# Reading a minibinder's interface with a flavodoxin family protein

The starting design is a 67-residue helical minibinder that lays its first helix against a flavodoxin family protein.

Target sequence: MRVCVVYSSRTGNTRVVGEHLAGCLQLPLFRVQDASTDYDCFILGFWTWRGGPDEAMASFMRRLYGKSVFFFGTMVAGPDSALAERCAERARALLEKGRCRVLGHFFCRGKMDERQLEKSTHPLTPERMTRIRLASTHPDEYDLRYAERCVCEALFPARSFCSAERGVSAP

Starting binder sequence: PPPPGVSPMIQRARIFLLAWQLQEYRPSDPEGQEILRFLRELMAAAGPENREVVEEAAAVVEEFERQ

Computed backbone of the complex, before any changes:
């Protein structure tokens, strides 16, 4: 079973999580633009766009057939938001069209792009300021440790090695 | 040995991953030999909470070496 990490990142938040997971698990890491579909299991990271995966990652997901997938995402709104719930449902639905096995997922906050803030001509509402402030230090060390736990529990359960192979494609 | 501070969960995950990767190679493959070397280091450094995964990985190593 061959595993890789693929990320799509606009502002670096998803890249930080992807690099951390690939580093601690010693896996190949690819930008979505450079990724091959010639793996058995994918750890996919995206930023949120219109309530789902960004378009580059959504396009890659459509090319996956019969694969095992764990996905993660970064968003200013955070993991407990209605946005996170909808994004998970959309990502899962997209992957299940290709008969992919979705092993699990993880979301965390990610800081807003400073260049977007500098270009904004709109006033910052109190609610927007609060979300930006809550996200400003994320992804943080706690998020990275939680990502590790979510991936490991999904891909490598505390059961035997034979049980963990259920998602591997036949030769 | 794995770096200090590697959790038992990450040790388990790395052993699984290397054992799965080793199954893609034969003993004549230089990449397979590199994977085997690293897998044995992780198996030797694993704590008692990972005894079962170490025993299962040992069976994968035996099969690899029989080829």
């Amino acid at each position: 079973m061959r595993v890789c990490v693929v990320y799509s990142s606009r502002t670096g938040n998803t890249r930080v999580v992807g690099e951390h997971l690939a580093g601690c698990l010693q896996l190949p890491l690819f930008r979505v633009q450079d990724a091959s579909t010639d793996y058995d299991c994918f750890i996919l990271g995206f930023w949120t766009w219109r309530g789902g995966p960004d378009e580059a990652m959504a396009s890659f997901m459509r090319r996956l057939y019969g694969k095992s997938v764990f996905f993660f995402g970064t968003m200013v709104a955070g993991p407990d938001s209605a946005l996170a719930e909808r994004c998970a449902e959309r990502a899962r639905a997209l992957l299940e069209k290709g008969r992919c096995r979705v092993l699990g997922h993880f979301f965390c906050r990610g800081k807003m792009d400073e260049r977007q803030l500098e270009k904004s001509t709109h006033p910052l509402t109190p609610e927007r300021m609060t979300r930006i402030r809550l996200a400003s230090t994320h992804p943080d060390e706690y998020d990275l440790r939680y990502a590790e736990r979510c991936v490991c529990e999904a891909l490598f359960p505390a059961r035997s090695f034979c049980s963990a192979e259920r998602g591997v494609s036949a030769p | 040995p794995p770096p200090p501070g590697v959790s038992p969960m990450i040790q388990r995950a790395r052993i699984f991953l290397l054992a799965w990767q080793l199954q893609e190679y034969r003993p004549s493959d230089p990449e397979g030999q590199e994977i085997l070397r690293f897998l044995r280091e992780l198996m030797a450094a694993a704590g008692p909470e990972n005894r079962e995964v170490v025993e299962e990985a040992a069976a994968v190593v035996e099969e690899f070496e029989r080829q």

Along binder helix 1, Met9 and Ile10 rest on the target helices carrying Cys24 and Glu148, while Arg14 hydrogen-bonds to the backbone of target Cys24. Binder Ala13, Phe16, Leu17 and Trp20 gather around target Phe156, and binder Glu24 reaches target Met1. Binder helix 3 also touches target Phe161.

Nothing here has been measured in a laboratory: all structures and effects on binding are computed. Each mutant is compared with the parent, the best design so far, and its swap is carried forward only if it improves on that parent.

## E56F

Problem: What happens when phenylalanine replaces Glu56 in binder helix 3?

Solution: Predicted binding is essentially unchanged. Glu56 touches target Ser160 and Phe161 and hydrogen-bonds to the latter's backbone. Phe56 lies against target Arg166 instead, and binder Ala19 and Val60 lose Phe161. The old contacts may be dispensable, or offset by the new one.

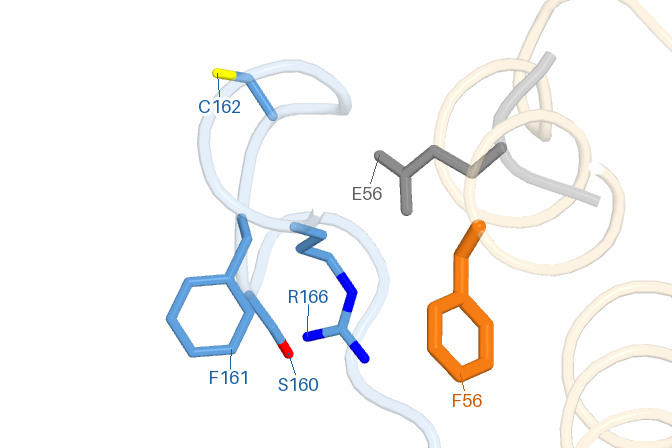
E56F near target Ser160, Phe161 and Arg166, with the old side chain gray, the new one orange and target residues blue. Throughout, dashed lines are the polar contacts of just the one model drawn; a bond that most other predictions lack is treated as absent in the text.

## F16V

Problem: How does the smaller valine fare in place of Phe16 in binder helix 1?

Solution: This mutant is expected to be a stronger binder and becomes the parent. Both side chains touch target Phe156 and Phe161, though binder Val60 loses Phe161. A compact aliphatic group may fit beside those rings more easily than another ring does.

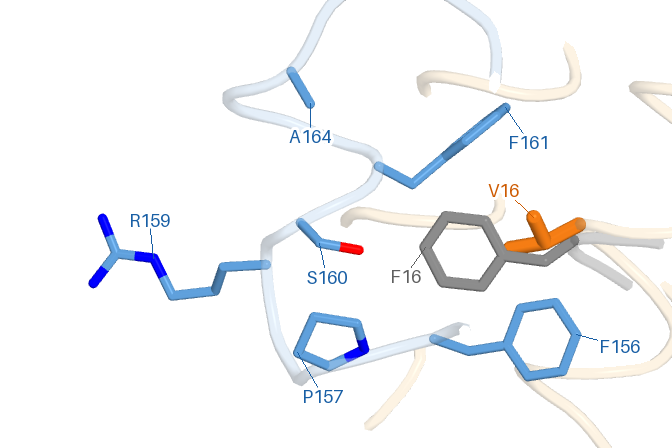
F16V beside the target stretch that includes Phe156 and Phe161.

## W20G

Problem: What follows from swapping Trp20 in binder helix 1 for glycine?

Solution: Predicted binding is sharply reduced. The parent's tryptophan contacts target Met1, Phe156 and Gly167, whereas the mutant cannot be placed reliably. Glycine removes a broad nonpolar surface and tends to loosen helices, and both effects could contribute.

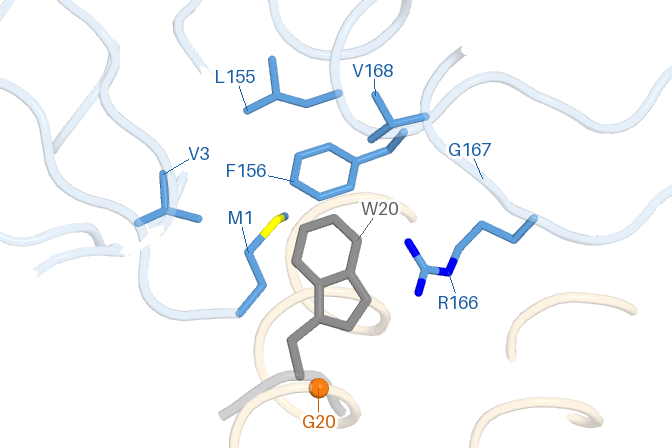
W20G with target Met1, Val3, Phe156 and Gly167.

## E24W

Problem: Does tryptophan suit the site of Glu24, further along binder helix 1?

Solution: The calculation disfavors it. Glu24 hydrogen-bonds to the backbone of target Met1, despite lying near the like charge of target Asp40. Trp24 leans on target Pro171 instead, and binder Trp20 gains target Phe161. The added packing apparently does not repay the lost bond.

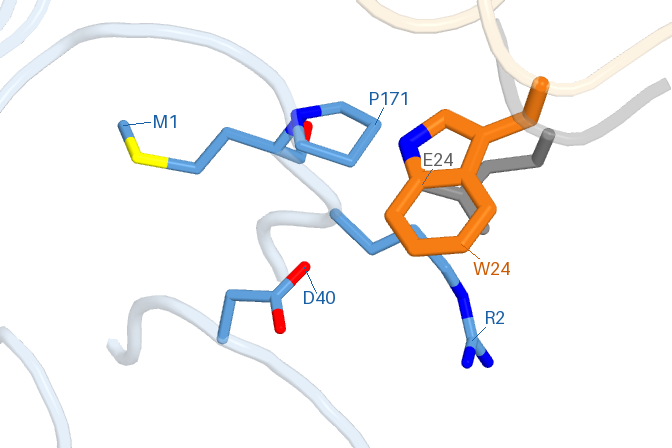
E24W with target Met1, Arg2, Asp40 and Pro171.

## V16L

Problem: What if binder Val16 grows into leucine?

Solution: Predicted binding stays about level, so valine remains. Leu16 keeps target Phe156 but loses target Phe161, as do binder Val53 and Glu56. This suggests that those Phe161 contacts contribute little.

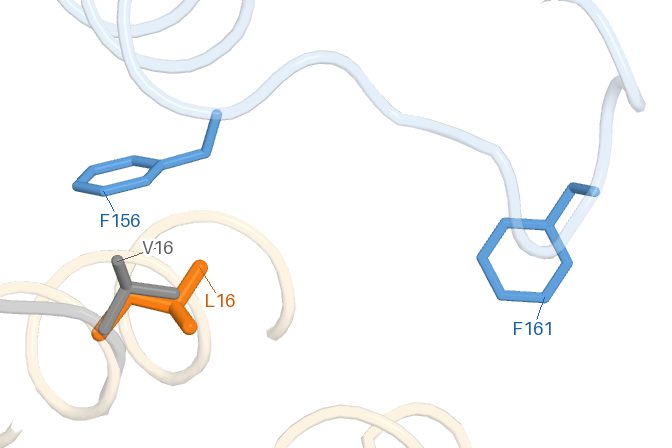
V16L with target Phe156 and Phe161.

## F38R

Problem: In binder helix 2, how does a charged arginine compare with Phe38?

Solution: Predicted binding is improved, and F38R joins F16V in the parent. Phe38 has no lasting contact with the target, while Arg38 just grazes target Gln26, and binder Trp20 gains target Phe161. A polar side chain may suit this edge of the interface, though such light contact explains little.

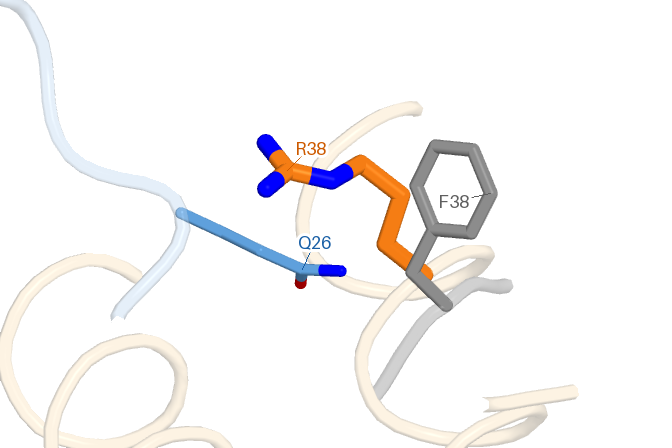
F38R near target Gln26.

## E24F

Problem: What does phenylalanine do in place of binder Glu24?

Solution: The mutant is expected to be a weaker binder. Phe24 touches target Met1 but gives up glutamate's hydrogen bond to it and the contact with target Arg2. The backbone bond between binder Trp20 and target Met1 also disappears. Both aromatic swaps thus point to the value of hydrogen bonding here.

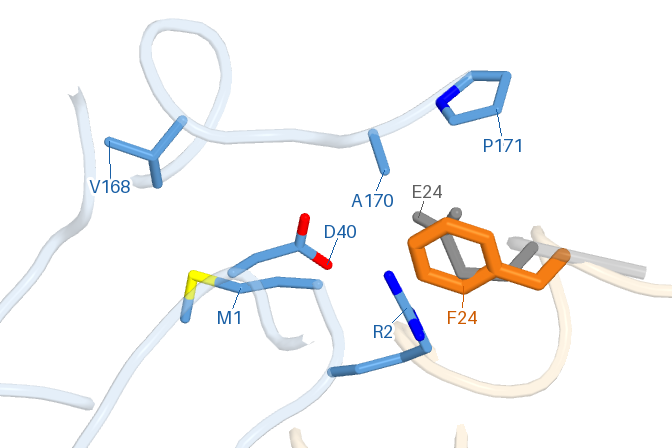
E24F with target Met1, Arg2 and Asp40.

## R14A

Problem: What is the effect of trimming Arg14 in binder helix 1 to alanine?

Solution: The calculation strongly disfavors this swap. Arg14 bonds to the backbone of target Cys24 and lies along Leu25 and Gln26, and alanine keeps none of this. Among other rearrangements, binder Arg38 gains a hydrogen bond to target Gln26, evidently too little to compensate.

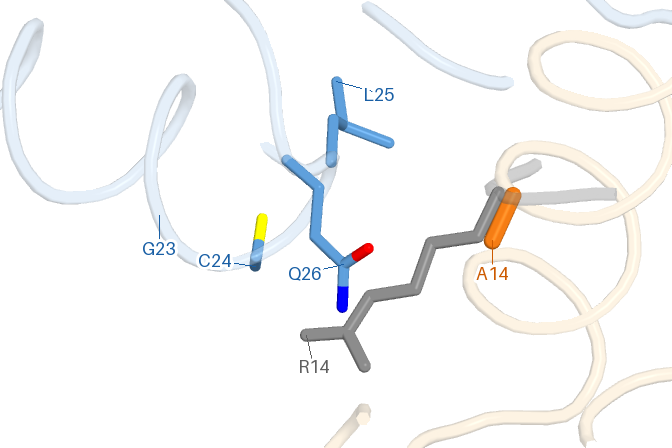
R14A beside target Gly23, Cys24, Leu25 and Gln26.

## I10F

Problem: How does phenylalanine fare at Ile10, early in binder helix 1?

Solution: A much weaker binder is expected. Ile10 nestles against target Cys24 and Glu148, but the mutant finds no dependable binding position. The ring may be too bulky for this spot between two target helices.

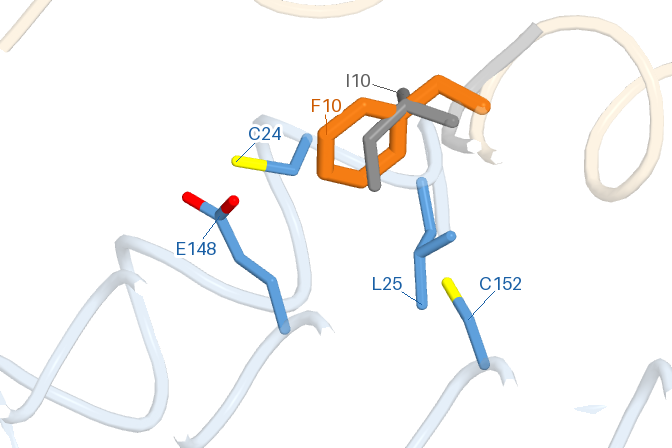
I10F with target Cys24, Leu25, Glu148 and Cys152.

## V16I

Problem: What changes when binder Val16 gains a carbon to become isoleucine?

Solution: Predicted binding hardly moves. Isoleucine touches target Phe156 and Phe161 as valine does. With leucine also comparable, the position seems to accept a range of branched aliphatic side chains.

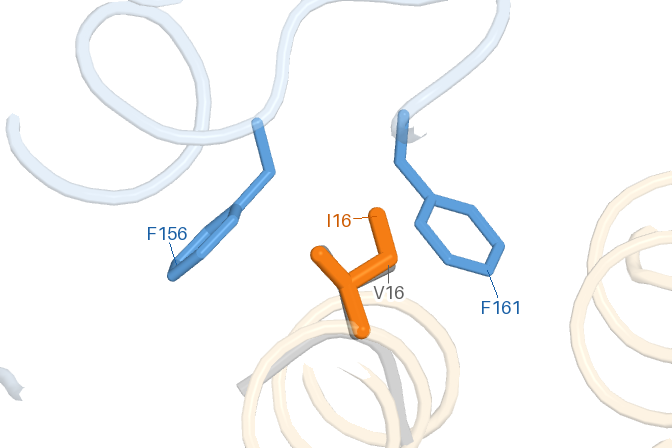
V16I with target Phe156 and Phe161.

## R38K

Problem: How does lysine compare with binder Arg38?

Solution: The calculation has no clear preference, and arginine stays. Lysine keeps the positive charge but lacks the glancing contact with target Gln26. Charge or polarity may therefore matter more here than that contact.

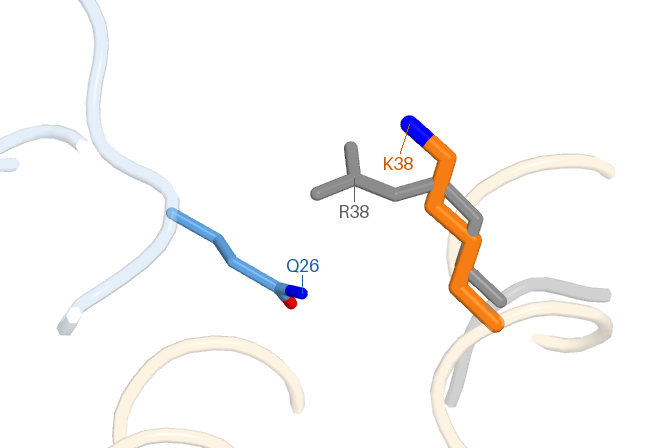
R38K near target Gln26.

## L42F

Problem: What if Leu42 in binder helix 2 becomes phenylalanine?

Solution: Predicted binding is about the same. Leucine only brushes target Gln26, whereas the ring settles against it and binder Arg38 gains a hydrogen bond to it. More contact at this edge brings no evident benefit.

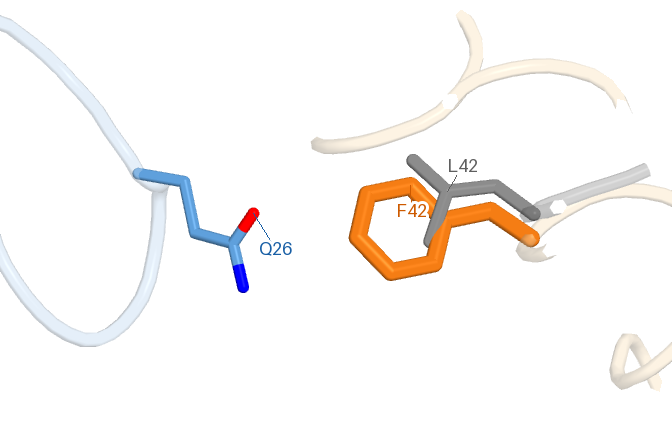
L42F near target Gln26.

## R14M

Problem: How does methionine, long but uncharged, fare in place of binder Arg14?

Solution: Predicted binding is greatly reduced. Methionine still lies along target Leu25 and Gln26, but its side chain cannot donate a hydrogen bond to the Cys24 backbone. Binder Trp20 also loses its backbone bond to target Met1. Together with R14A, this suggests that arginine's polar tip matters and packing alone is insufficient.

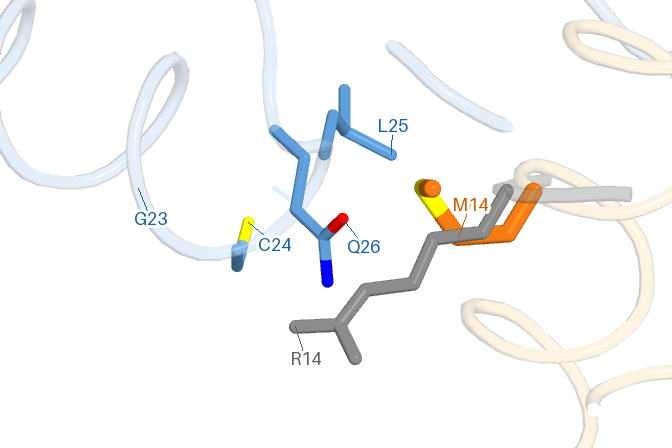
R14M beside target Gly23, Cys24, Leu25 and Gln26.

## R12A

Problem: What is the effect of trimming Arg12 in binder helix 1 to alanine?

Solution: The calculation favors this mutant, which becomes the parent. Arg12 hydrogen-bonds to the backbones of target Phe156 and Pro157, while Ala12 merely skims target Phe161. The binder shifts, and its Val16, Ala19 and Trp20 leave Phe161. These losses do not explain the gain, though the small, helix-friendly alanine may allow a better overall fit.

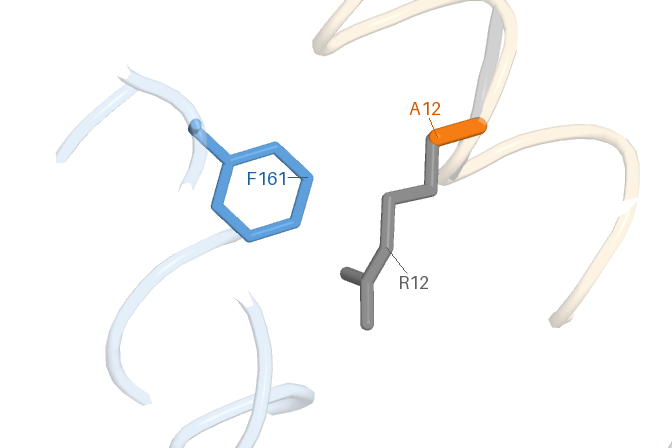
R12A near target Phe161, with the old binder laid onto the new pose.

## I10P

Problem: What happens with proline in place of binder Ile10?

Solution: It is heavily disfavored by the calculation. The parent's fit against target Cys24 and Glu148 gives way to an uncertain placement of the binder. Proline lacks a backbone amide hydrogen and isoleucine's reach, so it may disturb both helix and packing.

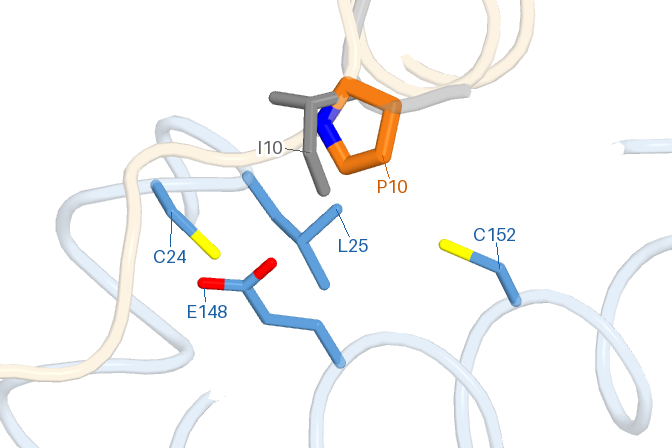
I10P laid onto the parent's pose, with target Cys24, Leu25, Glu148 and Cys152.

## M9L

Problem: How does leucine compare with Met9, early in binder helix 1?

Solution: Predicted binding is reduced. Methionine spans target Glu148, Arg149 and Cys152, but leucine loses Glu148 and the binder moves. A flexible, unbranched chain probably follows this helix surface better.

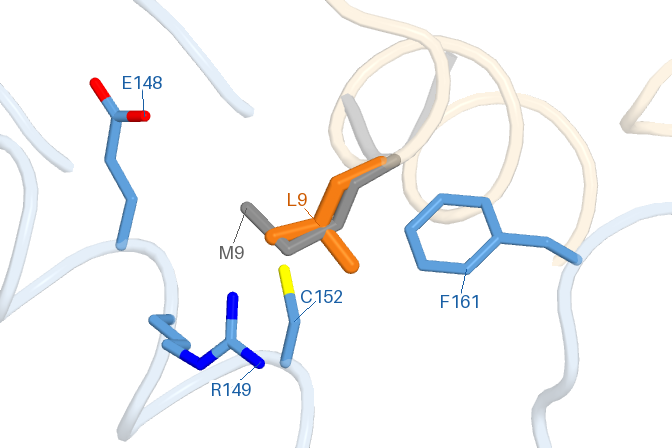
M9L with target Glu148, Arg149, Cys152 and Phe161.

## P1Q

Problem: What does glutamine do in place of Pro1, in the binder's opening loop?

Solution: Predicted binding is effectively unchanged. Neither residue holds a contact with the target, which fits the neutral result. Binder Val16 picks up target Arg159 without apparent benefit.

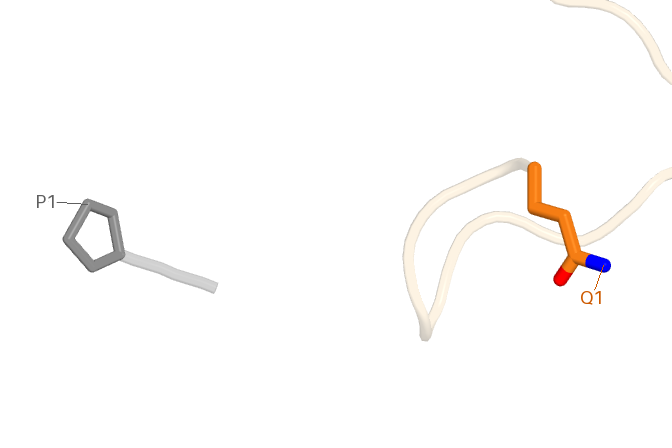
P1Q with the old binder laid onto the new pose and no target residue close enough to draw.

## L42Y

Problem: What if binder Leu42 becomes tyrosine?

Solution: This mutant is expected to be a weaker binder. Tyrosine rests on target Gln26 and hydrogen-bonds to it, where leucine scarcely reaches it, so the contacts do not explain the decline. Phenylalanine is neutral here on an earlier parent, so either the hydroxyl or the changed parent could account for the difference.

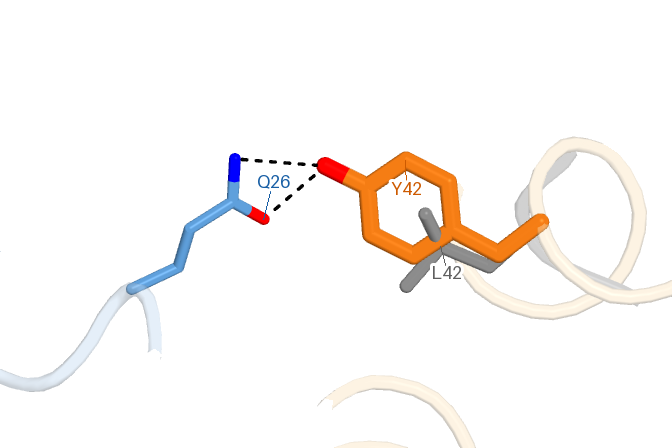
L42Y near target Gln26.

## R12A+F16V+F38R

The best design of the series carries R12A+F16V+F38R. It is expected to be a much stronger binder than the starting design, and its interface is modelled with confidence.

Final binder sequence: PPPPGVSPMIQAARIVLLAWQLQEYRPSDPEGQEILRRLRELMAAAGPENREVVEEAAAVVEEFERQ

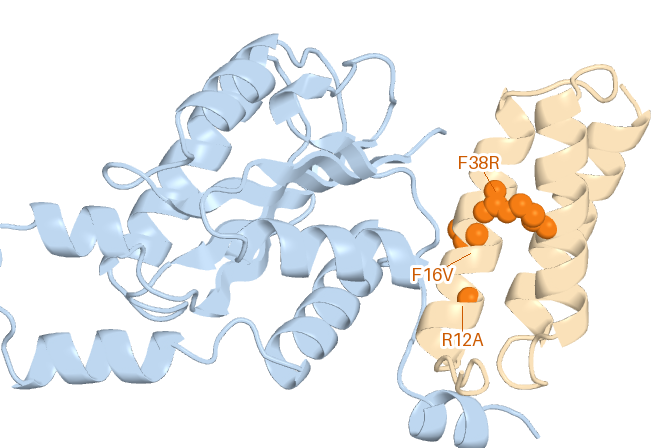
The final complex, with the target pale blue, the binder pale orange and the side chains of R12A+F16V+F38R as orange spheres.

## What this target wants from a binder

The predictions favor an interface carried by binder helix 1. Its nonpolar face uses a flexible Met9 across target Glu148, Arg149 and Cys152, a branched Ile10 against target Cys24 and Glu148, and a large Trp20 over target Met1, Val3 and Phe156. Binder Ala13 and Leu17 also meet target Phe156, although no swap tests them. Hydrogen bonds to the target backbone appear important in two places, from binder Arg14 to Cys24 and from binder Glu24 to Met1.

Around this core, the calculation prefers a small alanine at binder position 12, a branched aliphatic residue at 16, and arginine or lysine at 38. It disfavors leucine at 9, phenylalanine or proline at 10, nonpolar replacements at 14, glycine at 20, aromatic rings at 24 and tyrosine at 42. Extra contact with target Gln26 or Phe161 is, on its own, a poor guide to predicted binding.